# Mutating a minibinder against a Bacteroidota heavy metal transporter

The surface covered by this binder lay mostly near the C-terminus of the target, a heavy metal transporter from Bacteroidota (possibly just one domain of it). It comprised a short loop, a largely hydrophobic helical stretch and a few polar side chains nearby.

Target sequence: MKTNIIVENLKCNGCANTIRKDVGHLPGVEAVEVNVNSGCVTITHSHEAVALAVRAKLMHLGYPEVDSVHGVSKLALNARSYVSCAVGKMS

The starting binder had 68 residues and three helices: DPDENLSLSERADILMELFYETVERIMDMKGISRKEAMKEVQILFINTLGKHAEFREALKEMLRRVNQ

Co-folded model of the target and the binder:
């Protein structure tokens, strides 16, 4: 199965590295593609429930799916995205 | 806006949680001590979050607490 997830805060190639690593390690994820220019994360996965776990991971990393956040701190999300990007550049 | 009424203390708490999470991540990635990782993550936070005005006050407060 393939799922396209459009996310906020995806601004640099370091972010893409963090996403590939952390999302790619989730059970049931077979492949991860990241397009920084479009903000699109595409996953190849074994079953439907895997996509929910991927969306939760992306939110934790600071890259929530667009229109999915209500009542969630933008400070926390933005700080997480900047740090996730910087950590991704280290590897 | 959920951030509109956050106090400085609450904003620093958000950064503190992320700070210690990042310390553990850097320890695992590099196989270094917690003390060394804490120094690296402080520099990383200054160089990434310190670039943006929205974090500067909370970052200063967080660093003050880390270095007590």
């Amino acid at each position: 199965m393939k799922t396209n997830i459009i996310v906020e805060n995806l601004k640099c190639n370091g972010c893409a590295n963090t996403i590939r690593k952390d999302v790619g390690h989730l059970p049931g994820v077979e492949a991860v593609e990241v397009n920084v220019n479009s903000g699109c994360v595409t996953i190849t996965h074994s079953h439907e429930a895997v996509a929910l776990a991927v969306r939760a991971k992306l939110m934790h990393l600071g890259y929530p799916e667009v229109d999915s956040v209500h009542g969630v701190s933008k400070l926390a999300l933005n700080a997480r995205s900047y740090v996730s990007c910087a950590v991704g550049k280290m590897s | 806006d959920p951030d509109e009424n956050l106090s400085l203390s609450e904003r620093a708490d958000i950064l503190m949680e992320l700070f210690y999470e990042t310390v553990e991540r850097i320890m695992d990635m590099k196989g270094i001590s917690r003390k060394e990782a804490m120094k690296e993550v402080q520099i990383l936070f200054i160089n990434t979050l310190g670039k943006h005005a929205e974090f500067r006050e909370a970052l200063k407060e967080m660093l003050r607490r880390v270095n007590q």

Every mutation was made in the binder, and each mutant was compared with the parent, meaning the best design up to that point. All structures and effects described here came from computational prediction, not from measurement.

## E40Q

E40Q had no predicted effect on binding. The glutamate, on binder helix 2, only grazed the target's M90, and glutamine made no lasting contact. Its charge apparently mattered little, and the parent stayed.

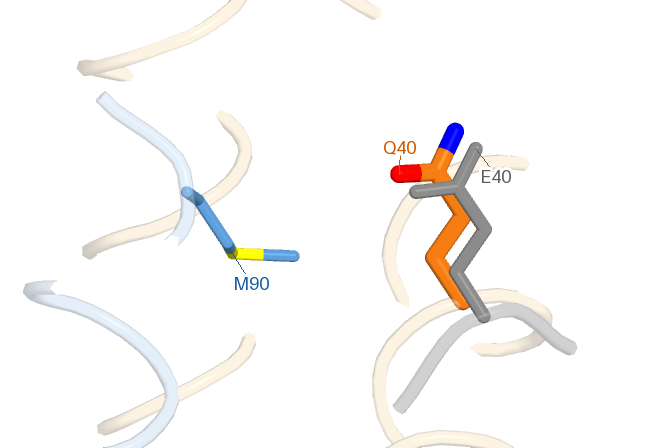
E40Q near target M90, with the old side chain gray, the new one orange and target residues blue, as in every close-up. In every panel, a dashed line is a polar contact in that particular model; a bond that most other predictions lack is treated as absent in the text.

## E54Y

Next to the parent, E54Y was predicted to bind about equally well. On helix 3, the glutamate brushed target L75 and N78, whereas tyrosine rested against L75. The added packing brought no clear benefit and was not kept.

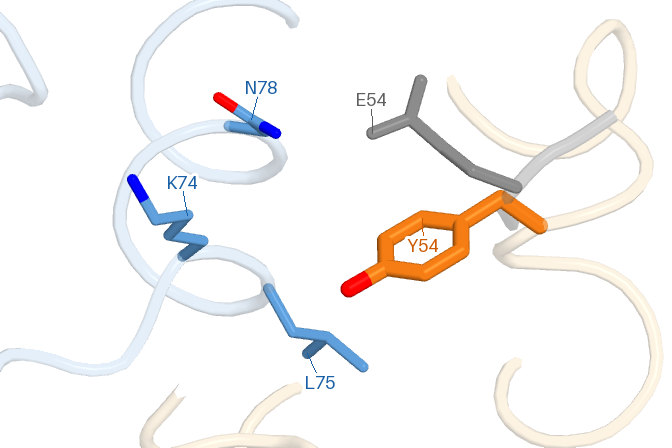
E54Y with target K74, L75 and N78.

## D3P/L44F

For D3P/L44F, the computed verdict was neutral. D3, in the binder's N-terminal loop, had hydrogen-bonded to target S73 and the backbone of K74 and L75, and proline lost all of that. On helix 2, phenylalanine kept leucine's contacts with target V83 and A86 and added V87 and M90. A gain may have offset a loss, but neither mutation was tested alone or retained.

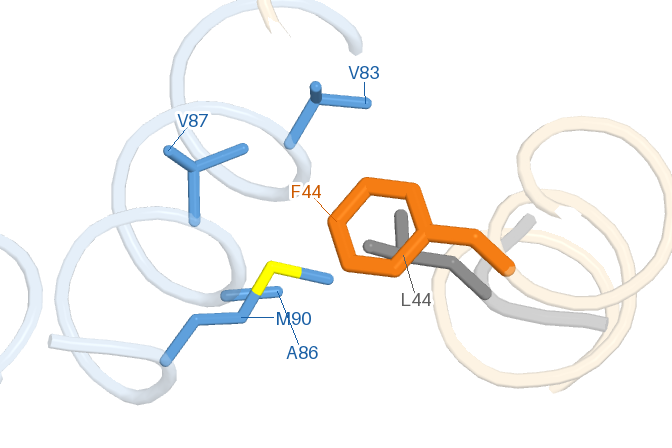
L44F with target V83, A86, V87 and M90.

## L15Q/F45G

For L15Q/F45G, predicted binding was far lower, and the complex could not be modelled reliably. L15 on helix 1 had only skimmed target A79, while F45 on helix 2 lay against V83. Removing two hydrophobic side chains, and putting flexible glycine in a helix, may have undermined the binder's own fold. The pair was dropped.

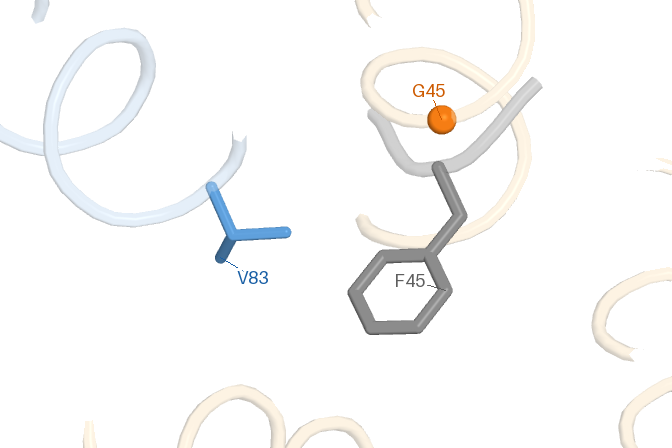
F45G near target V83, with the mutant laid onto the parent's pose.

## L44M/H52Q

L44M/H52Q improved predicted binding. Methionine traded leucine's contact with target V83 for V87 and M90 while holding A86, a reach that suits a long, flexible nonpolar chain. In the loop after helix 2, glutamine packed against target Y82 as histidine had, and also hydrogen-bonded to it. Either change could have been responsible, and both went into the new parent.

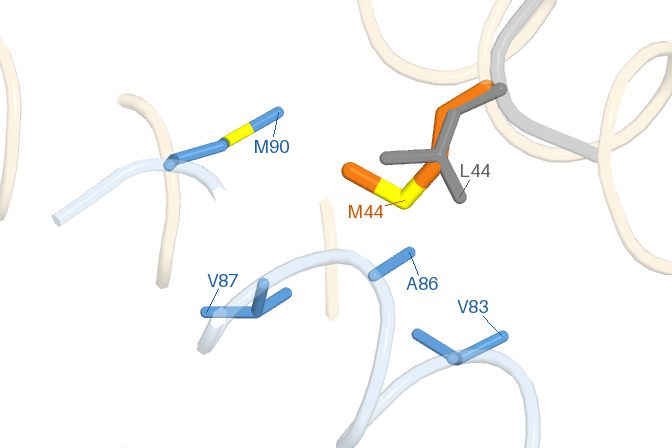
L44M with target V83, A86, V87 and M90.

## F45R

Compared with the new parent, F45R was expected to bind about as well. Arginine gave up the contact with target V83, while binder I14 reached target L75 and binder E54 hydrogen-bonded to target N78. The aromatic ring therefore seemed dispensable here, but the parent kept it.

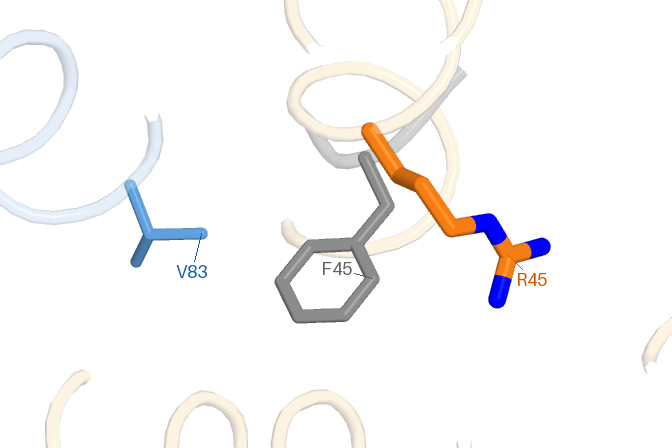
F45R near target V83.

## D3Y

The prediction for D3Y was strongly unfavorable. Tyrosine touched target L75 and hydrogen-bonded to N78, but lost aspartate's bonds to S73 and the K74/L75 backbone. A small carboxylate suits the exposed backbone NH groups at the start of a helix. Since proline had been tolerated alongside L44F, the ring's bulk may have added to the damage. D3 stayed.

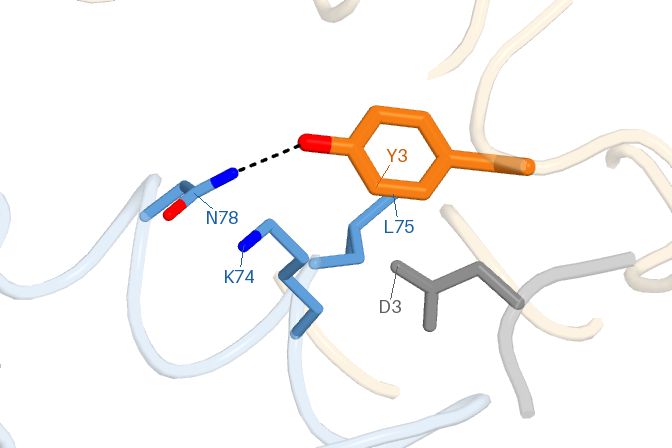
D3Y with target K74, L75 and N78, with the parent laid onto the mutant's pose.

## L18M/E21Q

With L18M/E21Q, both on helix 1, modelled binding was lower. Methionine covered the same target residues as leucine: A79, R80 and V83. Neutral glutamine, however, lost glutamate's salt bridge to target R80 and its hydrogen bond to H60. That made E21Q the likelier cause, though it was not isolated. Neither was kept.

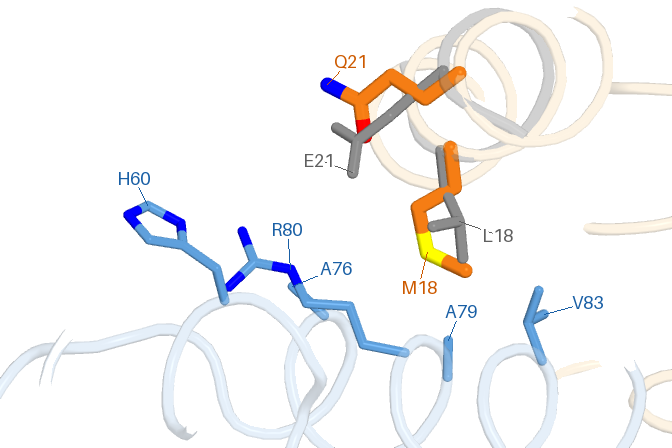
L18M and E21Q with target H60, A76, A79, R80 and V83.

## P2A/M44Q

P2A/M44Q weakened predicted binding. Proline had sat against target G71 and V72, which alanine hardly reached. Glutamine at 44 held on to target M90 but lost A86 and V87, plausibly because an amide is a poor match for nonpolar side chains. Both sites lost packing, and the pair was discarded.

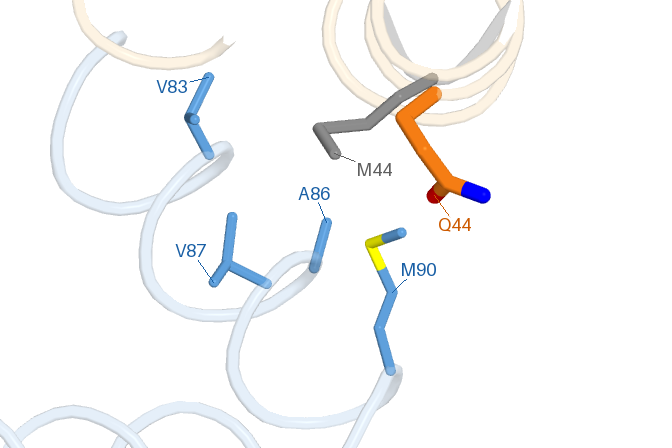
M44Q with target V83, A86, V87 and M90.

## I14M/R25N

I14M/R25N, on helix 1, was computed to bind about as well as the parent. Methionine added target L75 to isoleucine's contact with A76. The short asparagine lost arginine's salt bridge to target D22 and only grazed K21 and V87. Either that bridge was worth little or the extra packing compensated. The parent was unchanged.

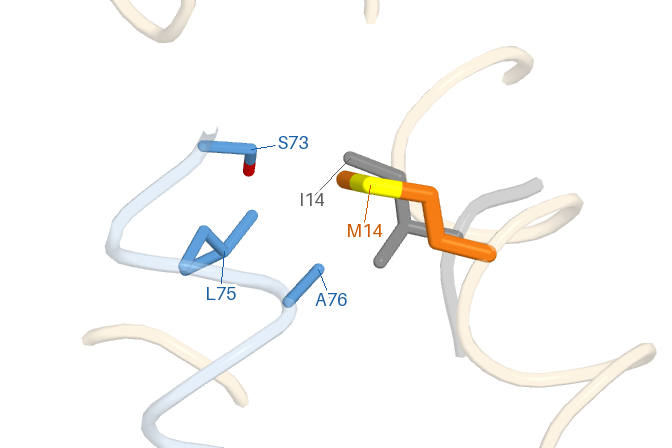
I14M with target S73, L75 and A76.

## T22I/F45M

The computed verdict on T22I/F45M was unfavorable. Isoleucine on helix 1 met target V83 just as threonine had, while methionine at 45 nearly lost touch with it. F45R had lost that contact without penalty, so the contacts did not readily explain this drop. Both mutations were left behind.

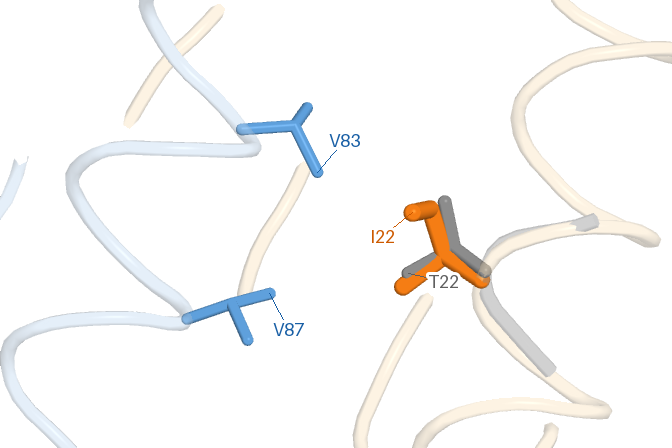
T22I with target V83 and V87.

## M29F

For M29F, predicted binding held steady. Late in helix 1, the side chain switched from target V87 to M90. One hydrophobic contact replaced another, apparently an even trade, and M29 remained.

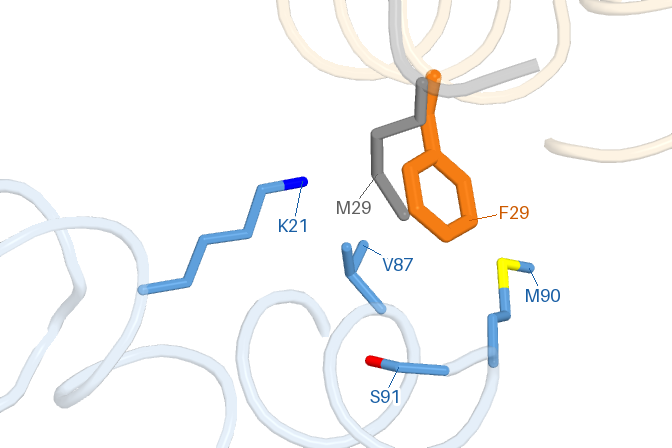
M29F with target K21, V87, M90 and S91.

## L6M/F55Y

L6M/F55Y strengthened predicted binding. Loop residue 6 stayed marginal, brushing target S73 instead of L75. On helix 3, tyrosine kept phenylalanine's packing against target L75, A79 and Y82, lost N78, and hydrogen-bonded to the backbone of L75 and A79. Binder I14 also reached target L75. The added hydroxyl was a plausible source of the gain, though untested alone, and this pair became the parent.

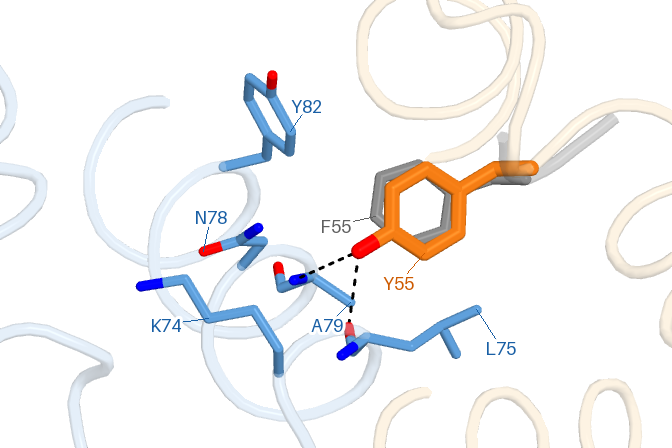
F55Y with target K74, L75, N78, A79 and Y82.

## E21L/M44F

Against that parent, E21L/M44F was predicted to bind worse. Leucine could form neither the salt bridge to target R80 nor the hydrogen bond to H60. Phenylalanine widened the contact at 44 from target A86 and V87 to include V83 and M90. As with E21Q, suspicion fell on the missing carboxylate, and the pair was rejected.

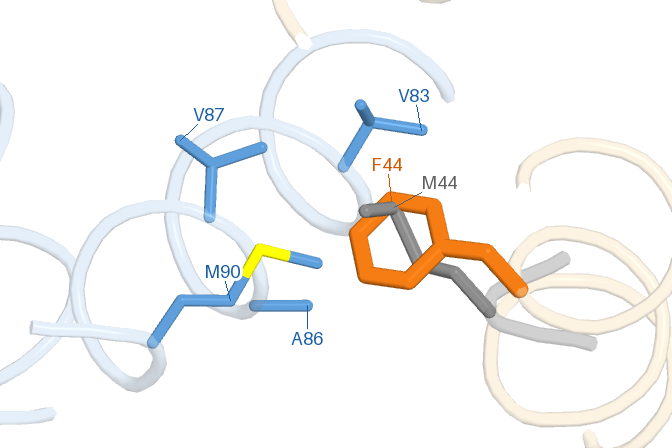
M44F with target V83, A86, V87 and M90.

## L49M

L49M came out favorably in the prediction. On helix 2, methionine touched the same target residues as leucine, A79 and Y82. Around it, binder T48 gained target Y82, binder M44 moved from target V87 to V83, and binder Q52 lost its hydrogen bond. The unbranched chain may have let the helix settle more snugly. This mutant became the parent.

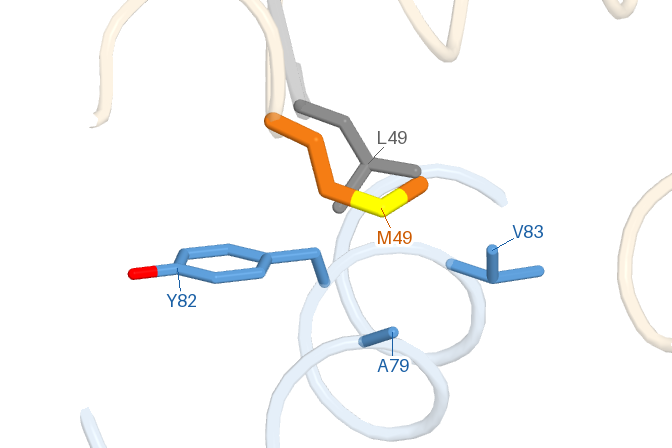
L49M with target A79, Y82 and V83.

## D3I/M49V

For D3I/M49V, computed binding fell steeply. Isoleucine lay against target V72 and S73 but made none of aspartate's hydrogen bonds. Valine, short and branched, scarcely reached target A79 and V83, and both it and binder T48 lacked contact with Y82. Either site could have driven the loss, and neither mutation survived.

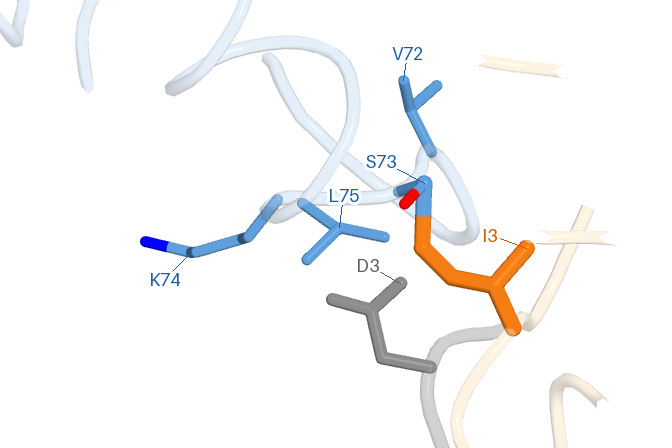
D3I with target V72, S73, K74 and L75.

## D3Y/Y55W

D3Y/Y55W reduced predicted binding. Tyrosine at 3 touched only target L75. Tryptophan at 55 still packed against target L75 and A79 and hydrogen-bonded to N78, but lost Y82 and the backbone bonds. Because D3Y had been costly alone, tryptophan's own effect remained unclear. The parent stood.

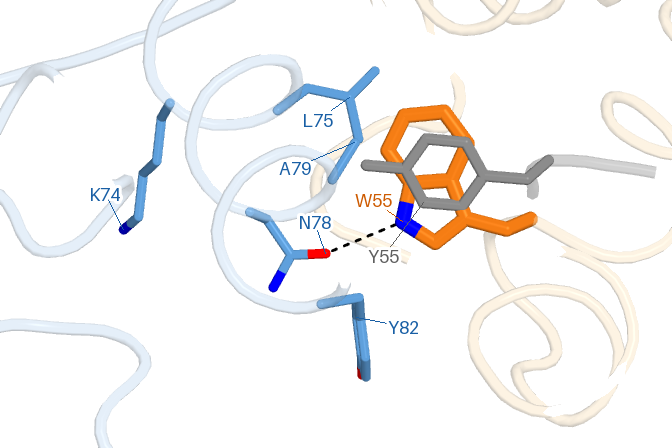
Y55W with target K74, L75, N78, A79 and Y82.

## P2G/R11Q

Relative to the parent, P2G/R11Q was expected to bind less well. Glycine lost proline's contacts with target G71 and V72, while glutamine on helix 1 still leaned on target L75 as arginine had. Together with P2A, this hinted that proline's ring supplied useful packing or rigidity. The pair was not adopted.

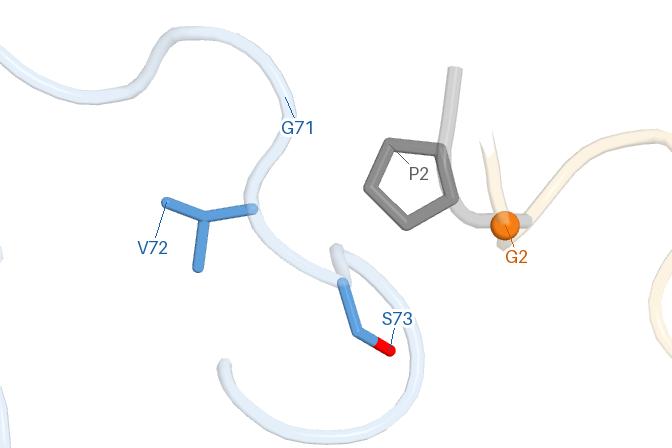
P2G near target G71, V72 and S73.

## D3Y/K30W

The modelled verdict on D3Y/K30W was strongly unfavorable. Tryptophan on helix 1 packed against target M90, which lysine had only grazed. Tyrosine at 3 touched target K74 and L75 without aspartate's hydrogen bonds, and binder P2 lost target G71 and V72. D3Y was the likely cause, given its effect alone. The pair was dropped.

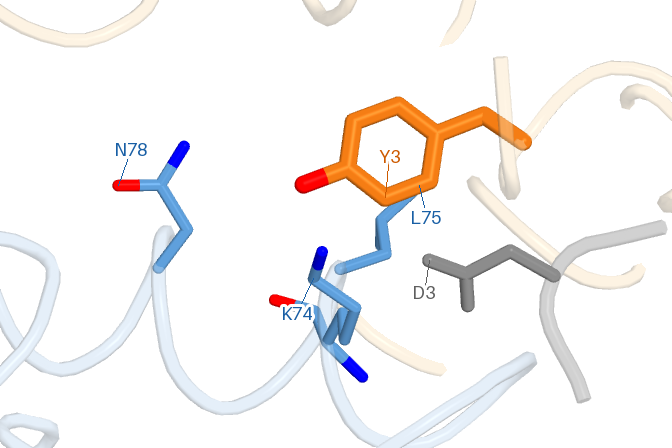
D3Y with target K74, L75 and N78, with the parent laid onto the mutant's pose.

## What the target wanted from a binder

The best design carried L6M/L44M/L49M/H52Q/F55Y. It was predicted to bind far better than the start, with a confidently modelled interface.

Final sequence: DPDENMSLSERADILMELFYETVERIMDMKGISRKEAMKEVQIMFINTMGKQAEYREALKEMLRRVNQ

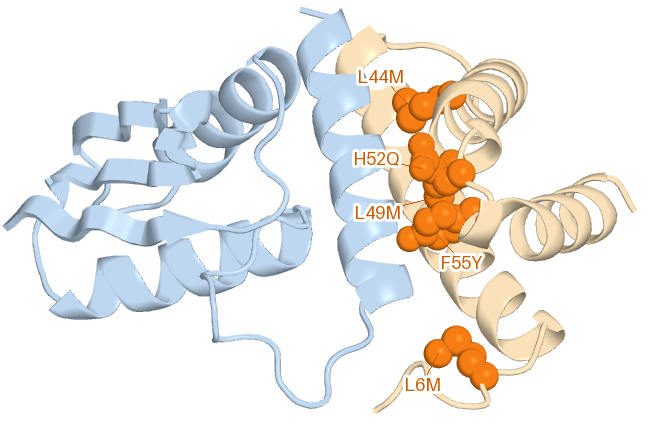
The final complex, with the target pale blue, the binder pale orange and side chains that differ from the start as orange spheres.

The predictions favored a nonpolar face along the target's helix, from L75 to M90. Binder I14 and L18 lay along one side. On the other, methionine suited position 49, the only gain traced to a single mutation. Methionine at 44, glutamine at 52 and tyrosine at 55 arrived in favorable pairs, with the tyrosine combining packing and backbone hydrogen bonds.

They also favored keeping binder P2 and D3 against the target's G71 to L75 segment, and binder E21 facing target H60 and R80, although the evidence for P2 and E21 came only from double mutants. The salt bridge from binder R25 looked more negotiable.

The clearest thing to avoid was tyrosine at binder position 3. Mutants with isoleucine at 3, a small residue at 2, an uncharged one at 21, glutamine at 44, valine at 49, or the pairs L15Q/F45G and T22I/F45M also fared worse. Simply adding aromatic bulk at 29 or 54 brought no predicted gain.